# An antibody Fv against the penicillinase repressor

The target is the penicillinase repressor from Bacillota: MIQQVSDFELELMKTIWGNGGTALYAEIAEALEKKGTPATKNTIISLLSRLIEKGFLKTNKIGRRNRYTALVSEADYRAAQTETFLDKIYEGSAKDLISTLIQKEMISPDDYENLKKHWEGSCLKDD

The starting Fv, with heavy (HC) and light (LC) chains each numbered sequentially: VH: QVQLKQSGAELVRPGASVKLSCKASGYKFLLKEINWLKKRPGQGLEWIARITPFTGDTYYNENFKDKATLTAEKSSSNVYMQLSSLTSEDSAVYFCARLFHRPRSYWQRALDVWGTGTTVTVSS VL: DIVMTQSQKFMSTSGGDRVSITCKTSQNVENNVAWFQQKPGQSPKLLIYSASKRHTGVSDRFTGSGSGTEFIFTISYAQSEDLADYFCHQLFGILQTFGAGTKLELK

All structures and binding effects described here are computed predictions, and none has been measured.

## CDR-L3 and the heavy-chain loops

The first candidate, LC p.Ile94Trp, is predicted to be harmless but no improvement. Neither it nor the starting design docks reliably, so there are no contacts to interpret for this CDR-L3 position. The baseline keeps Ile.

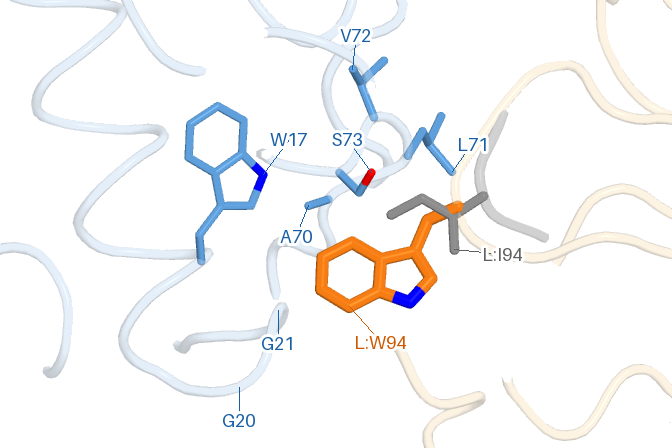
LC p.Ile94Trp near target Ala70 to Ser73, with the old side chain gray, the new one orange and target residues blue. The close-ups each come from a single predicted structure, whose polar contacts are dashed; only those that persist from model to model count as bonds in the text.

HC p.Phe29Gln, in CDR-H1, is predicted to be helpful and becomes the baseline. A credible pose now emerges, yet the new Gln only grazes target Ser122, too little contact to explain the gain.

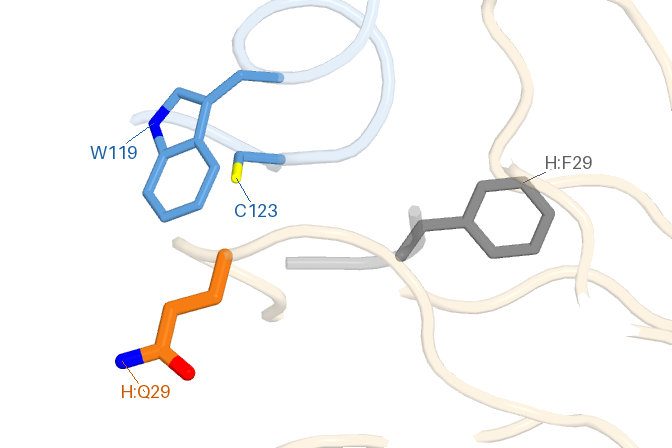
HC p.Phe29Gln beside target Trp119 and Cys123, with the old binder superposed on the new pose.

With HC p.Leu30Thr + p.Arg50Thr + p.Phe54Leu, the predicted effect is harmful, and the pose becomes uncertain. In the baseline, HC Leu30 brushes target His118, while in CDR-H2 Phe54 rests against target Leu115 and His118, and Arg50 hydrogen-bonds to target Ser73 and forms a salt bridge with Asp76. Losing the charge or the aromatic face could each matter, but their effects cannot be separated.

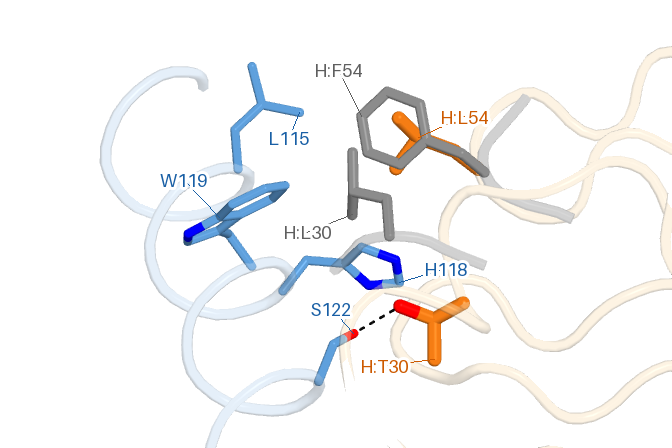
HC p.Leu30Thr + p.Phe54Leu with target Leu115, His118, Trp119 and Ser122.

LC p.Ile94Trp returns on the new baseline and is predicted to be harmful. Ile94 lies along target Ala70, Leu71, Val72 and Ser73, with a main-chain hydrogen bond to the Leu71 backbone. With Trp, no dependable pose remains. The indole may be too bulky for such a close approach between backbones.

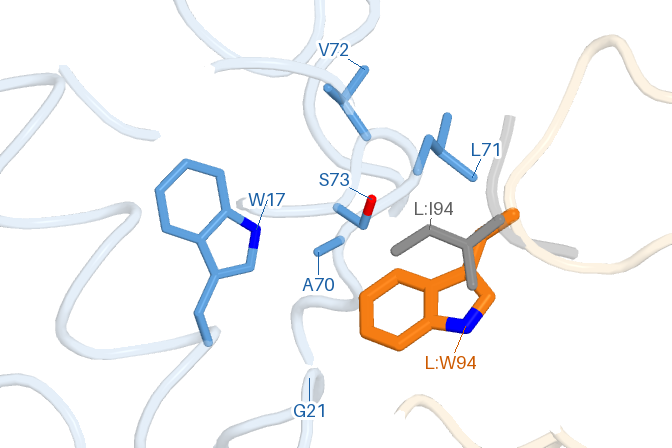
LC p.Ile94Trp alongside target Ala70 to Ser73.

HC p.Lys28Val + p.Gln29Ile + p.Tyr59Leu is predicted to be very harmful, leaving the binding mode unresolved. The two CDR-H1 residues make only glancing contacts in the baseline, Lys28 with target Trp119, Leu124 and Asp126, and Gln29 with Ser122. HC Tyr59, in CDR-H2, does more, leaning on target Trp17, Gly21 and Ser73 and hydrogen-bonding to the Glu74 backbone. Leu has neither ring nor hydroxyl, which makes that change a suspect, though it is not isolated here.

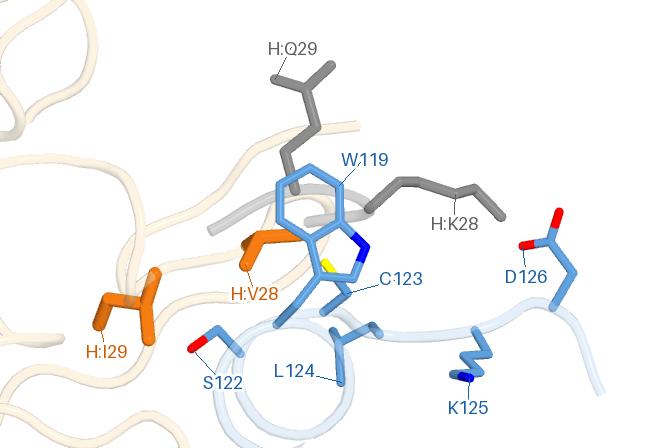
HC p.Lys28Val + p.Gln29Ile near target Trp119 and Ser122 to Asp126, with the variant superposed on the earlier pose.

## CDR-H3 and the surface around target Asp76

The prediction for HC p.Tyr106Phe is harmful. This CDR-H3 Tyr sits against target Asp76 and Ala79, hydrogen-bonding to Asp76 and, through its own backbone, to Glu83. Phe removes only the hydroxyl, yet the model no longer settles on a pose, suggesting that this baseline relies on the bond to Asp76.

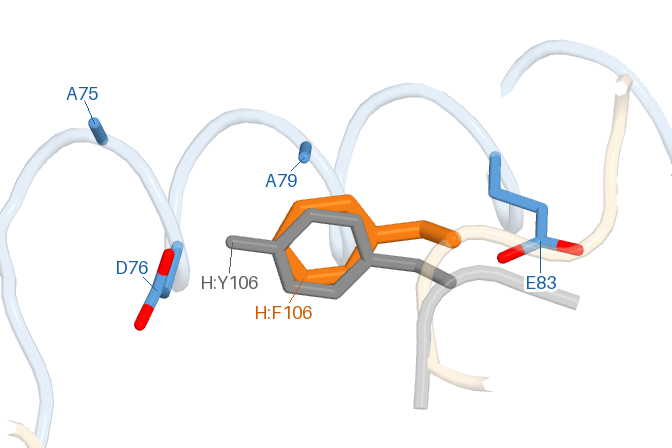
HC p.Tyr106Phe with target Ala75, Asp76, Ala79 and Glu83.

HC p.Tyr59Pro + LC p.Gly93Met + LC p.Ile94Phe is predicted to be strongly harmful, again without a trustworthy pose. Pro cannot supply the ring packing or hydrogen bond of HC Tyr59. Met adds a long side chain where LC Gly93 just reaches target Leu71, and Phe puts a ring in the close-fitting place of LC Ile94. Any or all could be responsible.

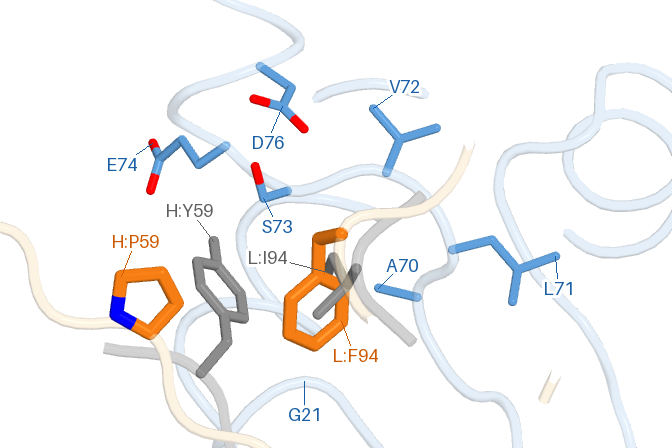
HC p.Tyr59Pro + LC p.Ile94Phe near target Gly21, Ala70 to Glu74 and Asp76.

HC p.Gln29Phe + HC p.Trp107Leu + LC p.Gly93Val is predicted to be helpful, and all three changes enter the baseline. LC Val93 packs against target Leu71, a natural hydrophobic pairing that Gly could barely make. In CDR-H3, Leu107 gives up the contacts of Trp with target Met1, Ile2 and Asp76 and has no consistent partner. The restored HC Phe29 skims target Ser122 just as Gln did, so Gln is evidently dispensable in this setting.

Elsewhere, HC Lys28 settles against target Trp119, HC Tyr59 leaves Trp17, and HC Tyr106 loses its hydrogen bond to Asp76. Val93 offers the simplest explanation for the gain, but no candidate tests it alone.

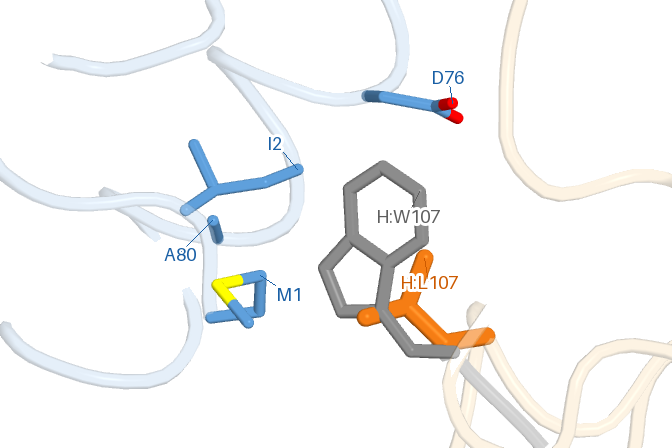
HC p.Trp107Leu with target Met1, Ile2, Asp76 and Ala80.

A large harmful effect is predicted for HC p.Leu31Lys + p.Thr55Ser + p.Arg109Lys, which cannot be placed reliably on the target. HC Leu31 lies against target Trp119, where a charged Lys seems a poor substitute. HC Arg109 forms a salt bridge with target Asp76, and Lys keeps the charge but not the reach or geometry of the guanidinium. HC Thr55 has no regular contact. The loss cannot be assigned to one change.

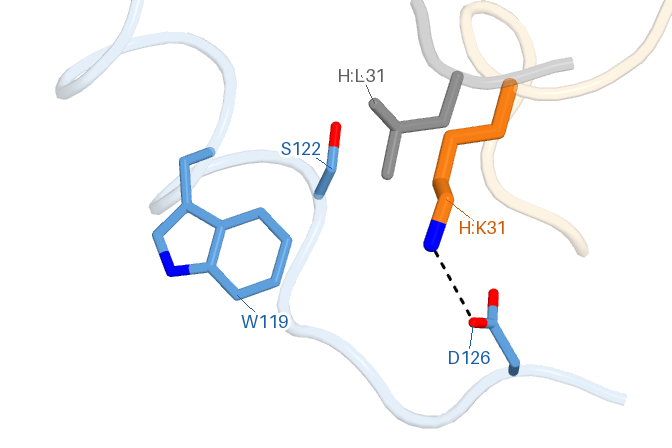
HC p.Leu31Lys near target Trp119, Ser122 and Asp126.

## Target Leu71 to Ala80 and the surrounding rim

LC p.Val93His is predicted to be harmful. His still packs against target Leu71, but neighboring LC Ile94 loses touch with target Ala70, and HC Tyr59 loses its hydrogen bond to the Glu74 backbone. The larger, more polar ring probably shifts the fit along this stretch.

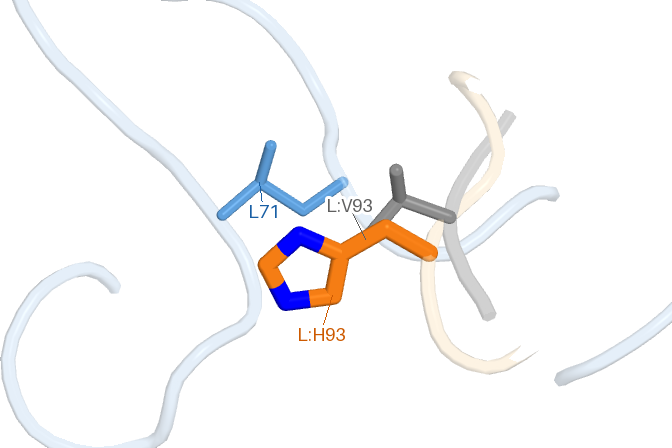
LC p.Val93His beside target Leu71.

Next comes HC p.Asp57Glu + p.Tyr106Phe, which is predicted to be helpful and becomes the baseline. In CDR-H2, Asp57 has no lasting contact, whereas the longer Glu reaches target Arg78 for a salt bridge, despite approaching the like charge of Glu74. HC Tyr106 packs only against target Ala79 at this point, while Phe nestles among Ile2, Asp76, Ala79 and Ala80.

Why the contrast with the earlier Phe106 candidate? The hydrogen bond to target Asp76 has already gone, so the hydroxyl may now be expendable. Glu57 could also be carrying the improvement, since the two changes arrive together.

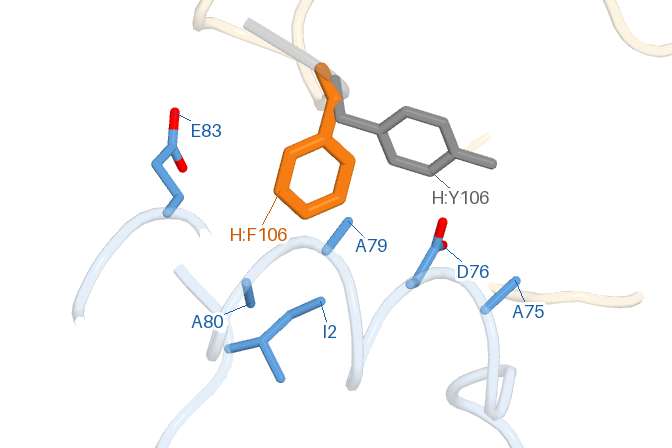
HC p.Tyr106Phe among target Ile2, Ala75, Asp76, Ala79, Ala80 and Glu83.

HC p.Tyr27His is predicted to be harmless, with no real gain, so Tyr stays. This CDR-H1 position trades a faint contact with target Leu124 for an equally faint one with Cys123, as might be expected at the edge of an interface.

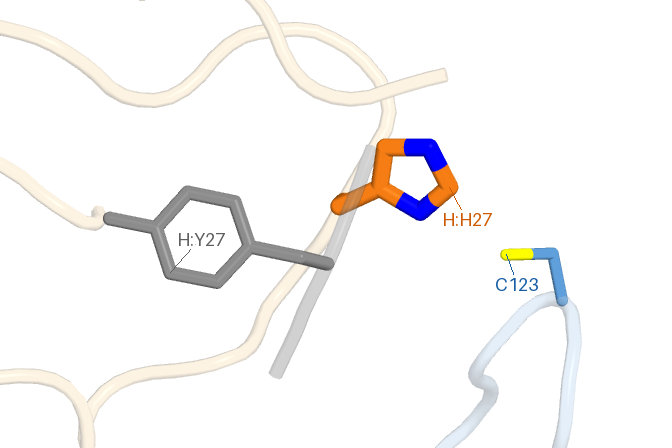
HC p.Tyr27His near target Cys123, with the old binder superposed on the new pose.

For HC p.Tyr59Phe, the prediction is severely harmful. Tyr packs against target Ser73 and now hydrogen-bonds to the Ala75 backbone. Phe does neither and merely brushes target Gly21. Since only the hydroxyl is removed, that group probably holds the ring in place, which also fits the poor showing of the Leu and Pro candidates.

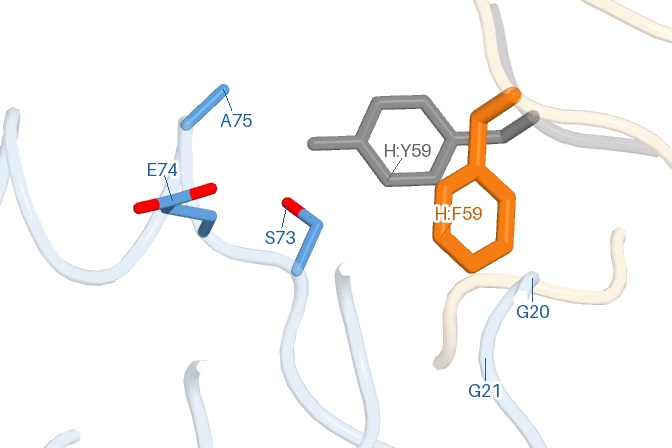
HC p.Tyr59Phe with target Gly20, Gly21 and Ser73 to Ala75.

HC p.Pro103Arg + LC p.Glu30Asn + LC p.Ile94Trp is predicted to be very harmful. Neither Pro nor Arg at HC 103 engages the target consistently, and Asn at LC 30, in CDR-L1, drops a marginal contact with target Met1. LC Trp94 stays against target Leu71 and Ser73 and hydrogen-bonds to the Ala70 backbone, but loses the packing on Ala70 and Val72 and the main-chain bond to Leu71. This agrees with the earlier penalty for Trp, although replacing Pro may also loosen CDR-H3.

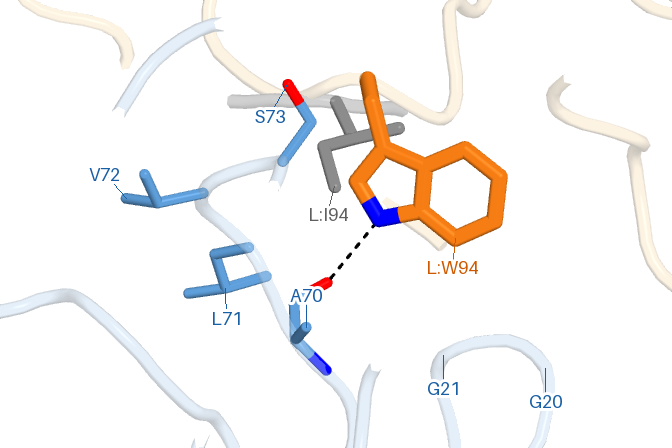
LC p.Ile94Trp near target Gly20, Gly21 and Ala70 to Ser73.

## The interface as a whole

The best design carries HC p.Asp57Glu + HC p.Tyr106Phe + HC p.Trp107Leu + LC p.Gly93Val. It is predicted to bind far better than the start, with moderate confidence in the interface.

Its sequence is: VH: QVQLKQSGAELVRPGASVKLSCKASGYKFLLKEINWLKKRPGQGLEWIARITPFTGETYYNENFKDKATLTAEKSSSNVYMQLSSLTSEDSAVYFCARLFHRPRSFLQRALDVWGTGTTVTVSS VL: DIVMTQSQKFMSTSGGDRVSITCKTSQNVENNVAWFQQKPGQSPKLLIYSASKRHTGVSDRFTGSGSGTEFIFTISYAQSEDLADYFCHQLFVILQTFGAGTKLELK

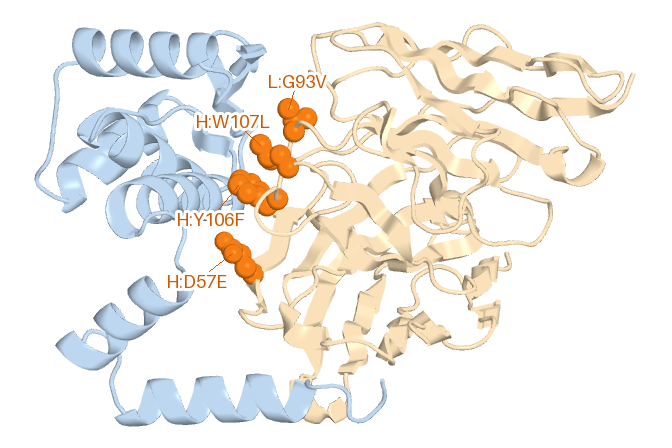
The final complex, with the target pale blue, the binder pale orange and side chains that differ from the start as orange spheres.

The predictions favor a close fit along target Ala70 to Ala75. That means compact, branched hydrophobic residues at LC 93 and 94, here Val and Ile, with the main-chain bond to target Leu71 intact, and Tyr at HC 59 to reach the target backbone.

Around this core they favor complementary charges: HC Arg109 for target Asp76, HC Glu57 for Arg78 and LC Asp1 for Lys58. HC Arg50 hydrogen-bonds to target Ser73, and HC Arg104 to the Gly92 backbone. Nonpolar side chains cover the rest, with HC Phe106 against target Ile2, Ala79 and Ala80, HC Leu107 now against Ile2, and HC Phe54, Leu30 and Leu31 against Leu115, His118 and Trp119 respectively. These preferences rest on modelled contacts and grouped changes, so they are less certain.

The clearest things to avoid are bulky rings at LC 93 or 94 and loss of the HC Tyr59 hydroxyl. At HC 106, Phe is favored only alongside Glu57, in a setting where Tyr has already lost its hydrogen bond to target Asp76.